# Side-chain changes in a nanobody against a TlpA family reductase

The target was a TlpA family protein disulfide reductase from Bacteroidota: MRKLLLLLLFLLPLHSFSQEKEMYAESILNKKAPVLVVEKWISDIPDTKGKFVLIDFWATWCTTYNLVIPQLNQFKTEFENDLIIIGISDESKRKVDKLIEPKIEYYSAIDSRRKSNKLLKLKALPHCIIIDPYGIVRWEGDPLLKGFELTSDVIKDIIKKYKNPKN

The starting nanobody, numbered sequentially along its chain, was: EVQLVESGGGLVQPGGSLTLSCAASGFTVSDYIMAWYRQAPGKKRELVAGIVTSGFTYYMDSVKGRFTISRDNAKNSVYLQMNSLRAEDTAVYYCAAEKRTRSSSKIYWGQGTLVTVSS

Folding the sequences together gives this model.
Amino acid sequence: MRKLLLLLLFLLPLHSFSQEKEMYAESILNKKAPVLVVEKWISDIPDTKGKFVLIDFWATWCTTYNLVIPQLNQFKTEFENDLIIIGISDESKRKVDKLIEPKIEYYSAIDSRRKSNKLLKLKALPHCIIIDPYGIVRWEGDPLLKGFELTSDVIKDIIKKYKNPKN
Amino acid sequence: EVQLVESGGGLVQPGGSLTLSCAASGFTVSDYIMAWYRQAPGKKRELVAGIVTSGFTYYMDSVKGRFTISRDNAKNSVYLQMNSLRAEDTAVYYCAAEKRTRSSSKIYWGQGTLVTVSS
């Protein structure tokens, strides 16, 4: 009696089923960040040289700002030596200024003509990217997305890996 | 069916403490953004505290250091520990669960529990 050995070939791509990440923007992960121009700064203009940069695309009509802003305020404090945080809203300065609570404690800018949103092809908010000191995007997406949340541990790992890559 | 049932409200003197509980059914609390809102007479409903799926917590400025949100996944419940209560904390407190969608979110609300801080 001959035993038939059936080789099961998994033809499924390993496009990481854990990476069934819902995306509402064109992916630029591990690519050079485009030059993002803002129309107006609400805060001082940050000096980003040698720092990681977290950019948060937000708006007052997207009520998740109640959760994202406090989380980014904590990251600003926790990573103050390595990370610059910039919130970019596609609304007028007047509309953004009406937001009293939560208070944005990081850098804040206006892009009312949506130039940055269009460049990234943003279709939904919130959306964050993290750019390493060499201009490469190392994180992107909705910071609140279940299974893909932006957390302190995620930021720690990114900083550890990309701050001094020649070590 | 998603359900949220608040309990623990009542009358308390200024400086006192209360624990609010929110029992959830029809979903797992760790998969949702869970929050406590409150509404005082004549005021709009406001976010008091929240806990995101990652476990990050948020508090409005006026309650920081006095209130603590927590999540118990085994009991599928969320709590609000309220200490050093003040008259301005008097409100109906609502448990809320939010799941993000493409360009909006759906918020599920409990029935509310009344907290009265009065001497």

Every gain, loss and tie described here, like every structure, was computed rather than measured.

## 1. S30G+V52T+Y58V

We began with S30G+V52T+Y58V. In the binder's CDR1 loop, S30 grazed target K146. In CDR2, V52 rested on target L67 and L144, and Y58 on P70.

Predicted binding was far stronger, and this became the working design. G30 still grazed K146, T52 packed against L67, and V58 reached both L67 and P70. A compact, branched valine may have fitted that nonpolar patch better than tyrosine, though the credit could belong to any of the changes.

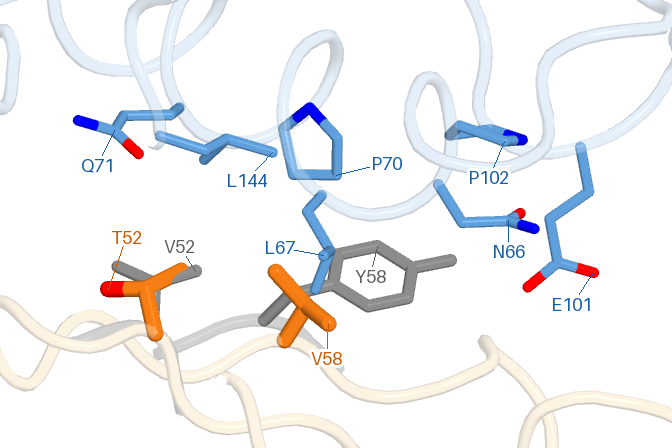
Y58V and V52T near target L67, P70 and L144, with old side chains gray, new ones orange and target residues blue. Each close-up shows one of several predicted models, with close polar atoms joined by dashes; some don't hold up in repeat predictions, and the text doesn't count them.

## 2. G30D+I33L

Next came G30D+I33L, both in CDR1. G30 lay at the edge of target K146, while I33 sat against target L67 and L144.

Predicted affinity was essentially unchanged, so the working design stayed. D30 made a backbone hydrogen bond with K146, and L33 kept both leucine contacts. That hydrophobic surface apparently accepted either of two similarly sized aliphatic side chains.

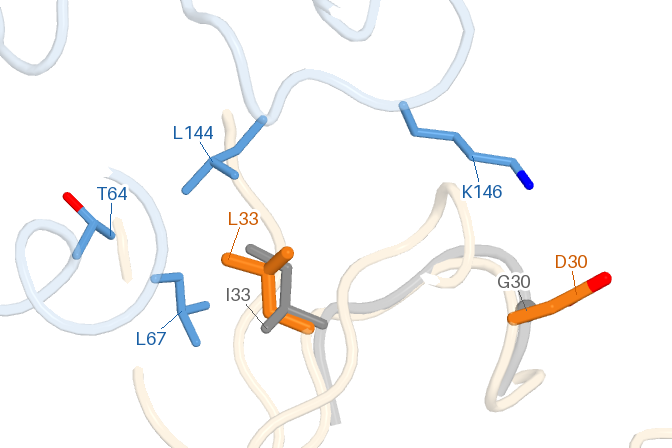
I33L and G30D beside target L67, L144 and K146.

## 3. T53S+S54F

T53S+S54F took us back to CDR2. T53 leaned on target K146 and hydrogen-bonded to E149, the glutamate against which S54 packed.

This variant ranked far worse. S53 kept the hydrogen bond but lost the lysine packing, although binder D31 now packed there. F54 spread across target Q71, E149 and T151. Perhaps threonine's methyl group mattered, or perhaps the phenyl ring covered polar groups without replacing their bonds to water.

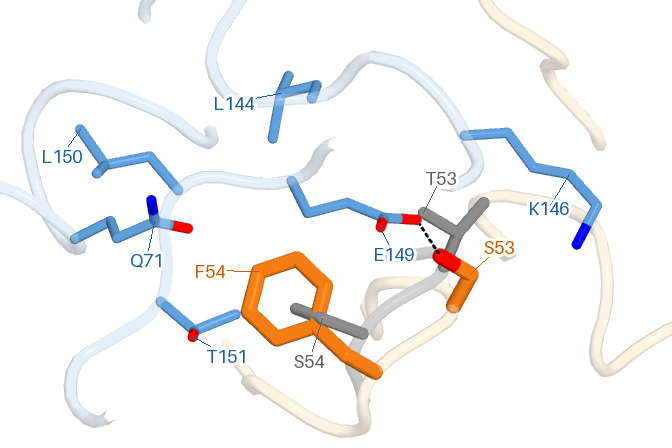
S54F and T53S with target Q71, K146, E149 and T151.

## 4. G50S+F56Y+R100Y

In G50S+F56Y+R100Y, the changes extended into CDR3. G50 brushed target L67, and F56 lay on the target's helical P70, Q71 and Q74. R100 packed against target T64, D142 and L144, hydrogen-bonded to the L125 backbone and formed a salt bridge with D142.

The result was a far poorer predicted binder, with no reliable placement on the target. Tyrosine could not have preserved the salt bridge, which offered one plausible explanation among the three changes.

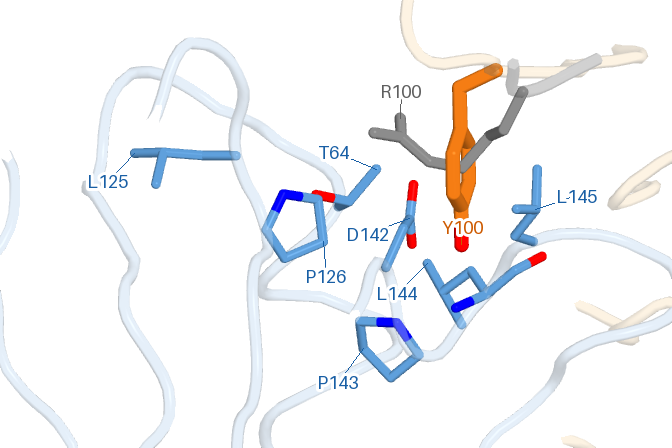
R100Y, overlaid on the earlier design's pose, near target T64, L125, D142 and L144.

## 5. G30Y+T53D+F56L

G30Y+T53D+F56L altered the glycine skimming target K146, the threonine linking K146 and E149, and the ring covering P70, Q71 and Q74.

Predicted affinity was much lower, and the binding geometry was uncertain. Aspartate at binder position 53 may have been repelled by E149, while leucine may have covered the helix less well than a flat ring.

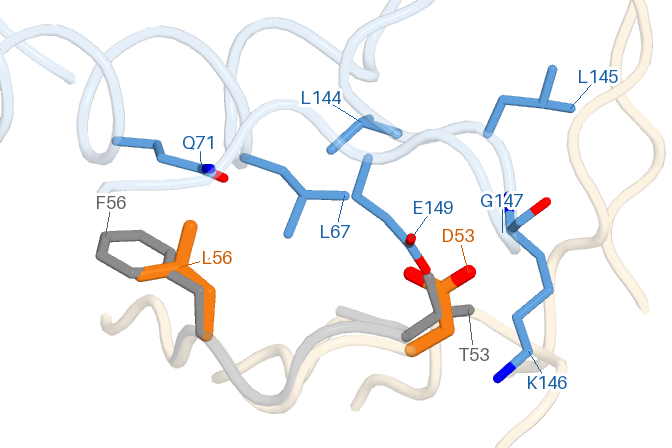
F56L and T53D, superimposed on the earlier pose, with target Q71, K146 and E149.

## 6. D31Y+T101I

What about D31Y+T101I? D31 in CDR1 formed a salt bridge with target K146, whereas T101 in CDR3 had no lasting target contact.

The pair was predicted to destabilize the complex greatly, leaving no trustworthy arrangement to inspect. Losing the charge opposite K146 seemed the simplest cause, although isoleucine could also have disturbed CDR3.

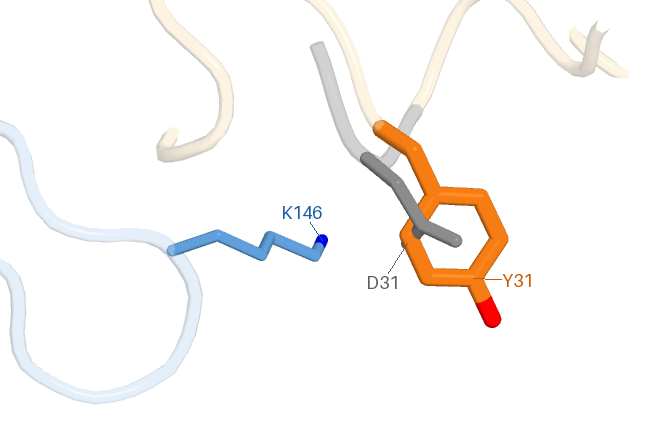
D31Y beside target K146.

## 7. T53V+R100Y

T53V+R100Y involved two residues facing acidic partners. T53 contacted target E149 as well as K146, and R100 paired with target D142 amid T64, L125 and L144.

Here predicted binding was far weaker, and the nanobody could not be placed with confidence. Valine preserved threonine's shape without its hydroxyl, and tyrosine removed the positive charge, so either lost polar interaction might have been responsible.

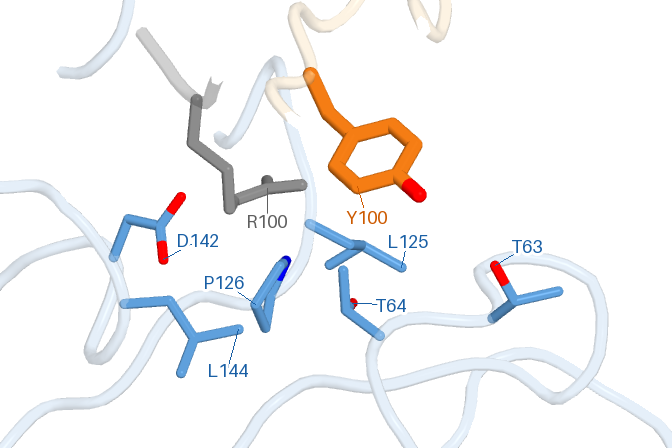
R100Y, laid onto the earlier pose, among target T64, L125, D142 and L144.

## 8. G50I+F56H+V58A

G50I+F56H+V58A concerned the binder residues facing the target's helical patch. G50 lightly touched target L67, F56 covered P70, Q71 and Q74, and V58 met L67 and P70.

The combination ranked far worse and gave no dependable structure of the complex. Histidine and alanine probably offered less hydrophobic packing, while isoleucine may have crowded a space that glycine had left open.

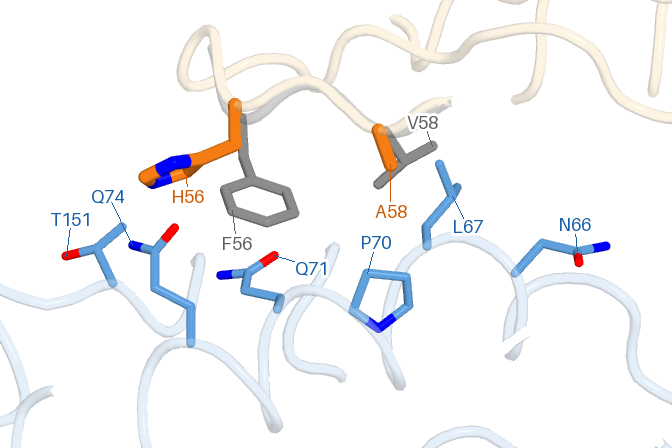
F56H and V58A, overlaid on the earlier pose, near target L67, P70, Q71 and Q74.

## 9. Y32A+S103A

Then came two alanines, Y32A+S103A. Y32 in CDR1 had no persistent target contact, and S103 in CDR3 only skimmed target Y24 and A124.

Predicted affinity was higher, and this variant became the working design. Neither alanine steadily touched the target. Elsewhere, binder G30 gained a backbone hydrogen bond with target K146, and R100 stopped packing against target L144. The loops may have settled differently, but the contacts did not clearly explain the gain.

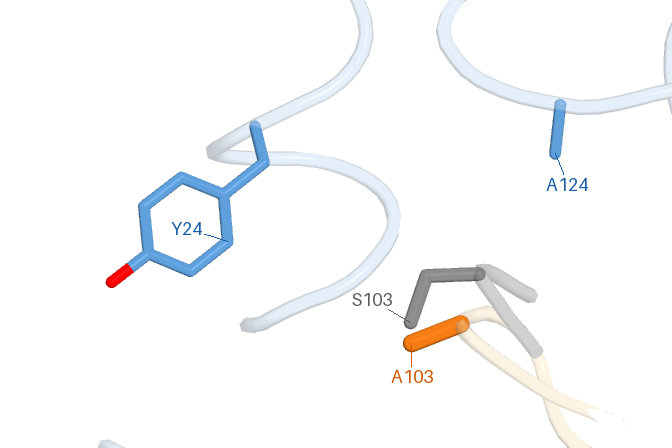
S103A with target Y24 and A124.

## 10. T52F+F56T

T52F+F56T effectively moved a ring within CDR2. In the working design, T52 now only brushed target L67 and L144, while F56 rested on P70 and Q71.

The swap made a much poorer predicted binder. The nanobody shifted, with F52 against target L67, Q71, L144 and E149, and T56 scarcely reaching E149 and T151. Binder V58 lost L67, and G30 lost its hydrogen bond. Despite some new contacts, the relocated ring apparently could not replace the original fit against the helix.

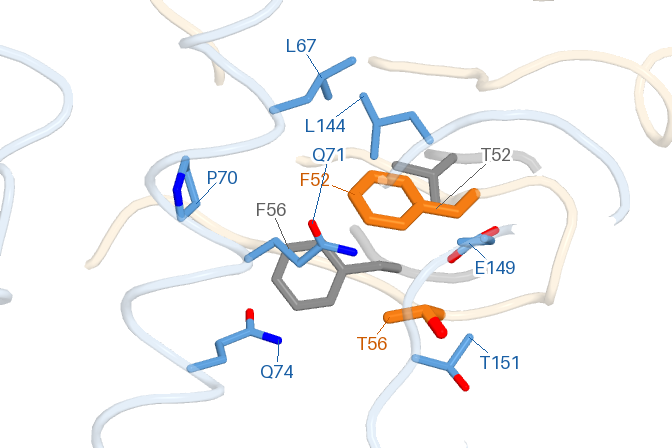
T52F and F56T among target L67, P70, Q71, L144 and E149.

## 11. T53W+R100H+R102H

The next variant was T53W+R100H+R102H. T53 engaged target K146 and E149, R100 held its salt bridge with D142, and R102 grazed L145.

Predicted binding was much weaker. In a shifted pose, W53 kept K146 but lost the E149 hydrogen bond, and H100 packed against L144 without the salt bridge. H102 reached target E22 and Y24, and binder T52 and S54 hydrogen-bonded to E149. These additions seemingly could not offset the losses, which included packing against target L67 and P70.

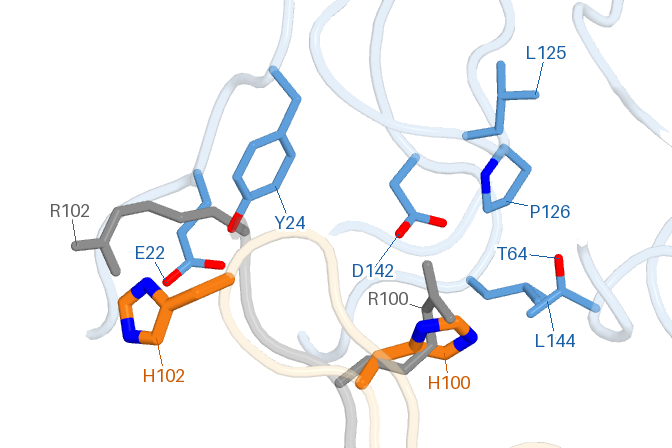
R100H and R102H with target E22, Y24, D142 and L144.

## 12. D31Q+I33W

With D31Q+I33W we returned to CDR1, where D31 paired with target K146 and I33 nestled against L67 and L144.

These changes were predicted to destabilize the complex severely, and no convincing binding mode emerged. Neutral glutamine could not supply a salt bridge, and tryptophan may have been too bulky for a site that had accommodated isoleucine and leucine.

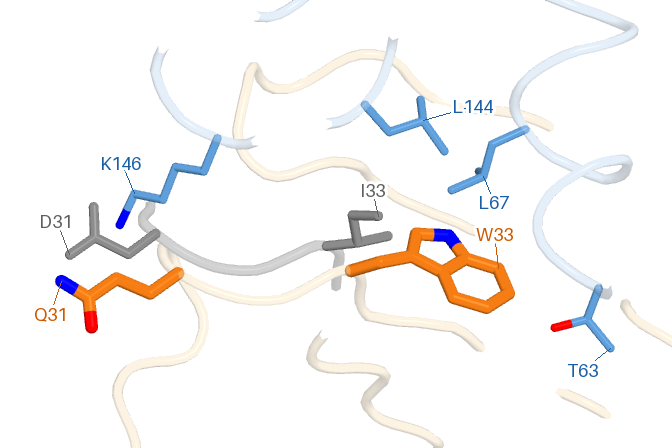
I33W and D31Q near target L67, L144 and K146.

## 13. I33Y+F56I+V58I

I33Y+F56I+V58I spanned the hydrophobic contacts. I33 touched target L67 and L144, F56 touched P70 and Q71, and V58 bridged L67 and P70.

The variant ranked far worse, with its position on the target unresolved. The replacements all offered nonpolar surface, suggesting that size and shape mattered here as well as hydrophobicity.

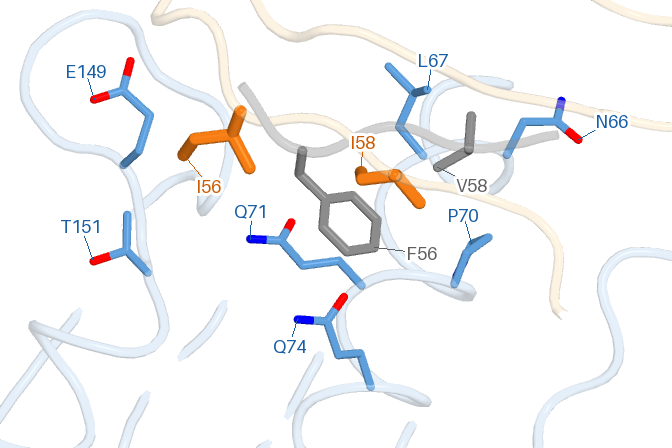
F56I and V58I beside target L67, P70 and Q71.

## 14. I33L+S54R+F56E

I33L+S54R+F56E brought two charges into CDR2. Beforehand, I33 contacted target L67 and L144, S54 adjoined E149, and F56 lay over P70 and Q71.

Predicted affinity came out far lower, and no contacts could be assigned reliably. Since I33L had been tolerated in variant 2, suspicion fell on the other changes. Glutamate probably suited the proline surface poorly, and arginine's possible attraction to E149 did not rescue the combination.

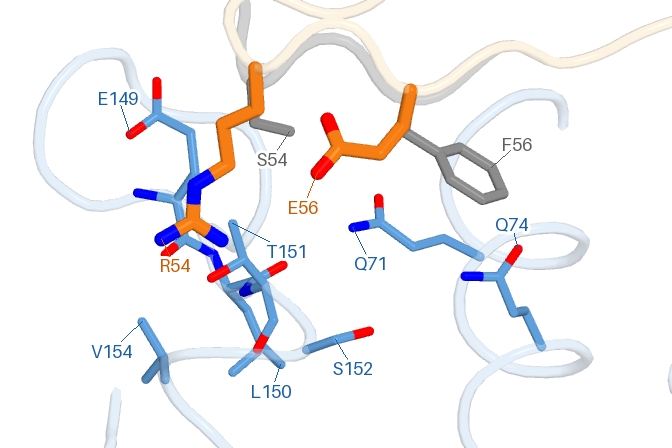
F56E and S54R, superimposed on the earlier pose, near target Q71, Q74, E149 and T151.

## 15. D31W+E98Y

D31W+E98Y exchanged two acids for aromatics. D31 was the salt-bridge partner of target K146, while E98 in CDR3 just reached target T64.

This was a far poorer predicted binder. The nanobody moved, W31 packed against K146, and Y98 made glancing contacts with target T63, T64 and L67. Binder D61 also lost its packing against target E101. A ring against the lysine may have been an inadequate substitute for an opposite charge, though E98Y could have contributed.

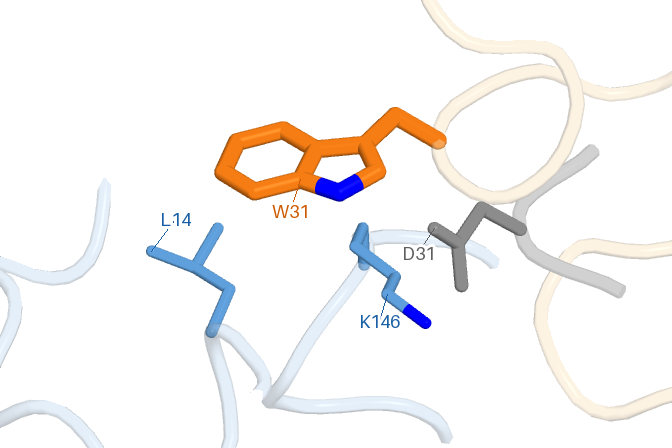
D31W with target L14 and K146.

## 16. T53K+F56H

T53K+F56H replaced the threonine contacting target K146 and E149 and the phenylalanine covering P70 and Q71.

Predicted binding was far weaker, with no well-defined complex. The new lysine might have paired with E149, but it also brought length and positive charge near K146. Histidine, smaller and more polar than phenylalanine, may have fitted the helix less well.

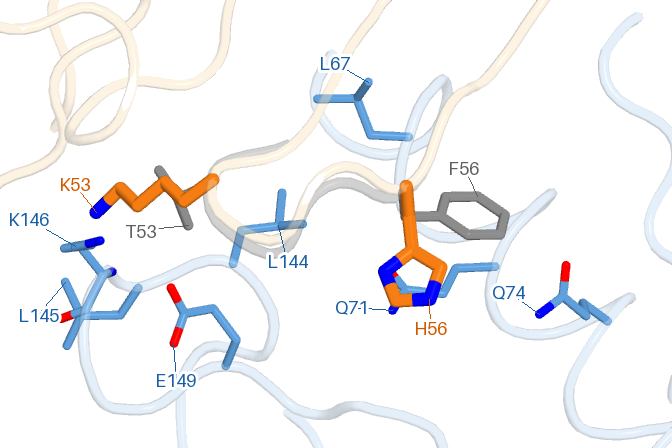
F56H and T53K, laid onto the earlier pose, with target Q71, K146 and E149.

## The resulting design and what the predictions favored

The best design was variant 9, which carried S30G+Y32A+V52T+Y58V+S103A and ranked far better than the start, with a confidently modelled interface.

Its sequence was: EVQLVESGGGLVQPGGSLTLSCAASGFTVGDAIMAWYRQAPGKKRELVAGITTSGFTVYMDSVKGRFTISRDNAKNSVYLQMNSLRAEDTAVYYCAAEKRTRASSKIYWGQGTLVTVSS

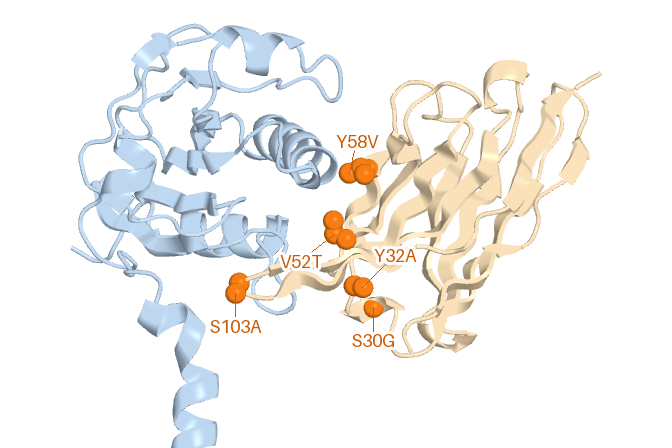
The final complex, with the target pale blue, the binder pale orange and side chains differing from the start as orange spheres.

So what did this target want? The predictions favored closely fitted hydrophobic side chains: isoleucine or leucine at binder position 33 against target L67 and L144, valine at 58 against L67 and P70, and phenylalanine at 56 over P70 and Q71. Framework residues L47 and D61 contacted target N66 and E101 but were never varied.

Around that patch, they favored complementary polar groups, with binder D31 opposite target K146, R100 opposite D142, and T53 offering a hydroxyl to E149 while packing against K146. Small residues at binder positions 30, 32, 50, 52, 54 and 103 completed the best design.

Because changes always came in groups, these preferences remained inferences. Still, the predictions argued against removing either salt bridge, replacing T53 or F56, or putting large rings at binder positions 33, 52 and 54, even where a ring touched more of the target.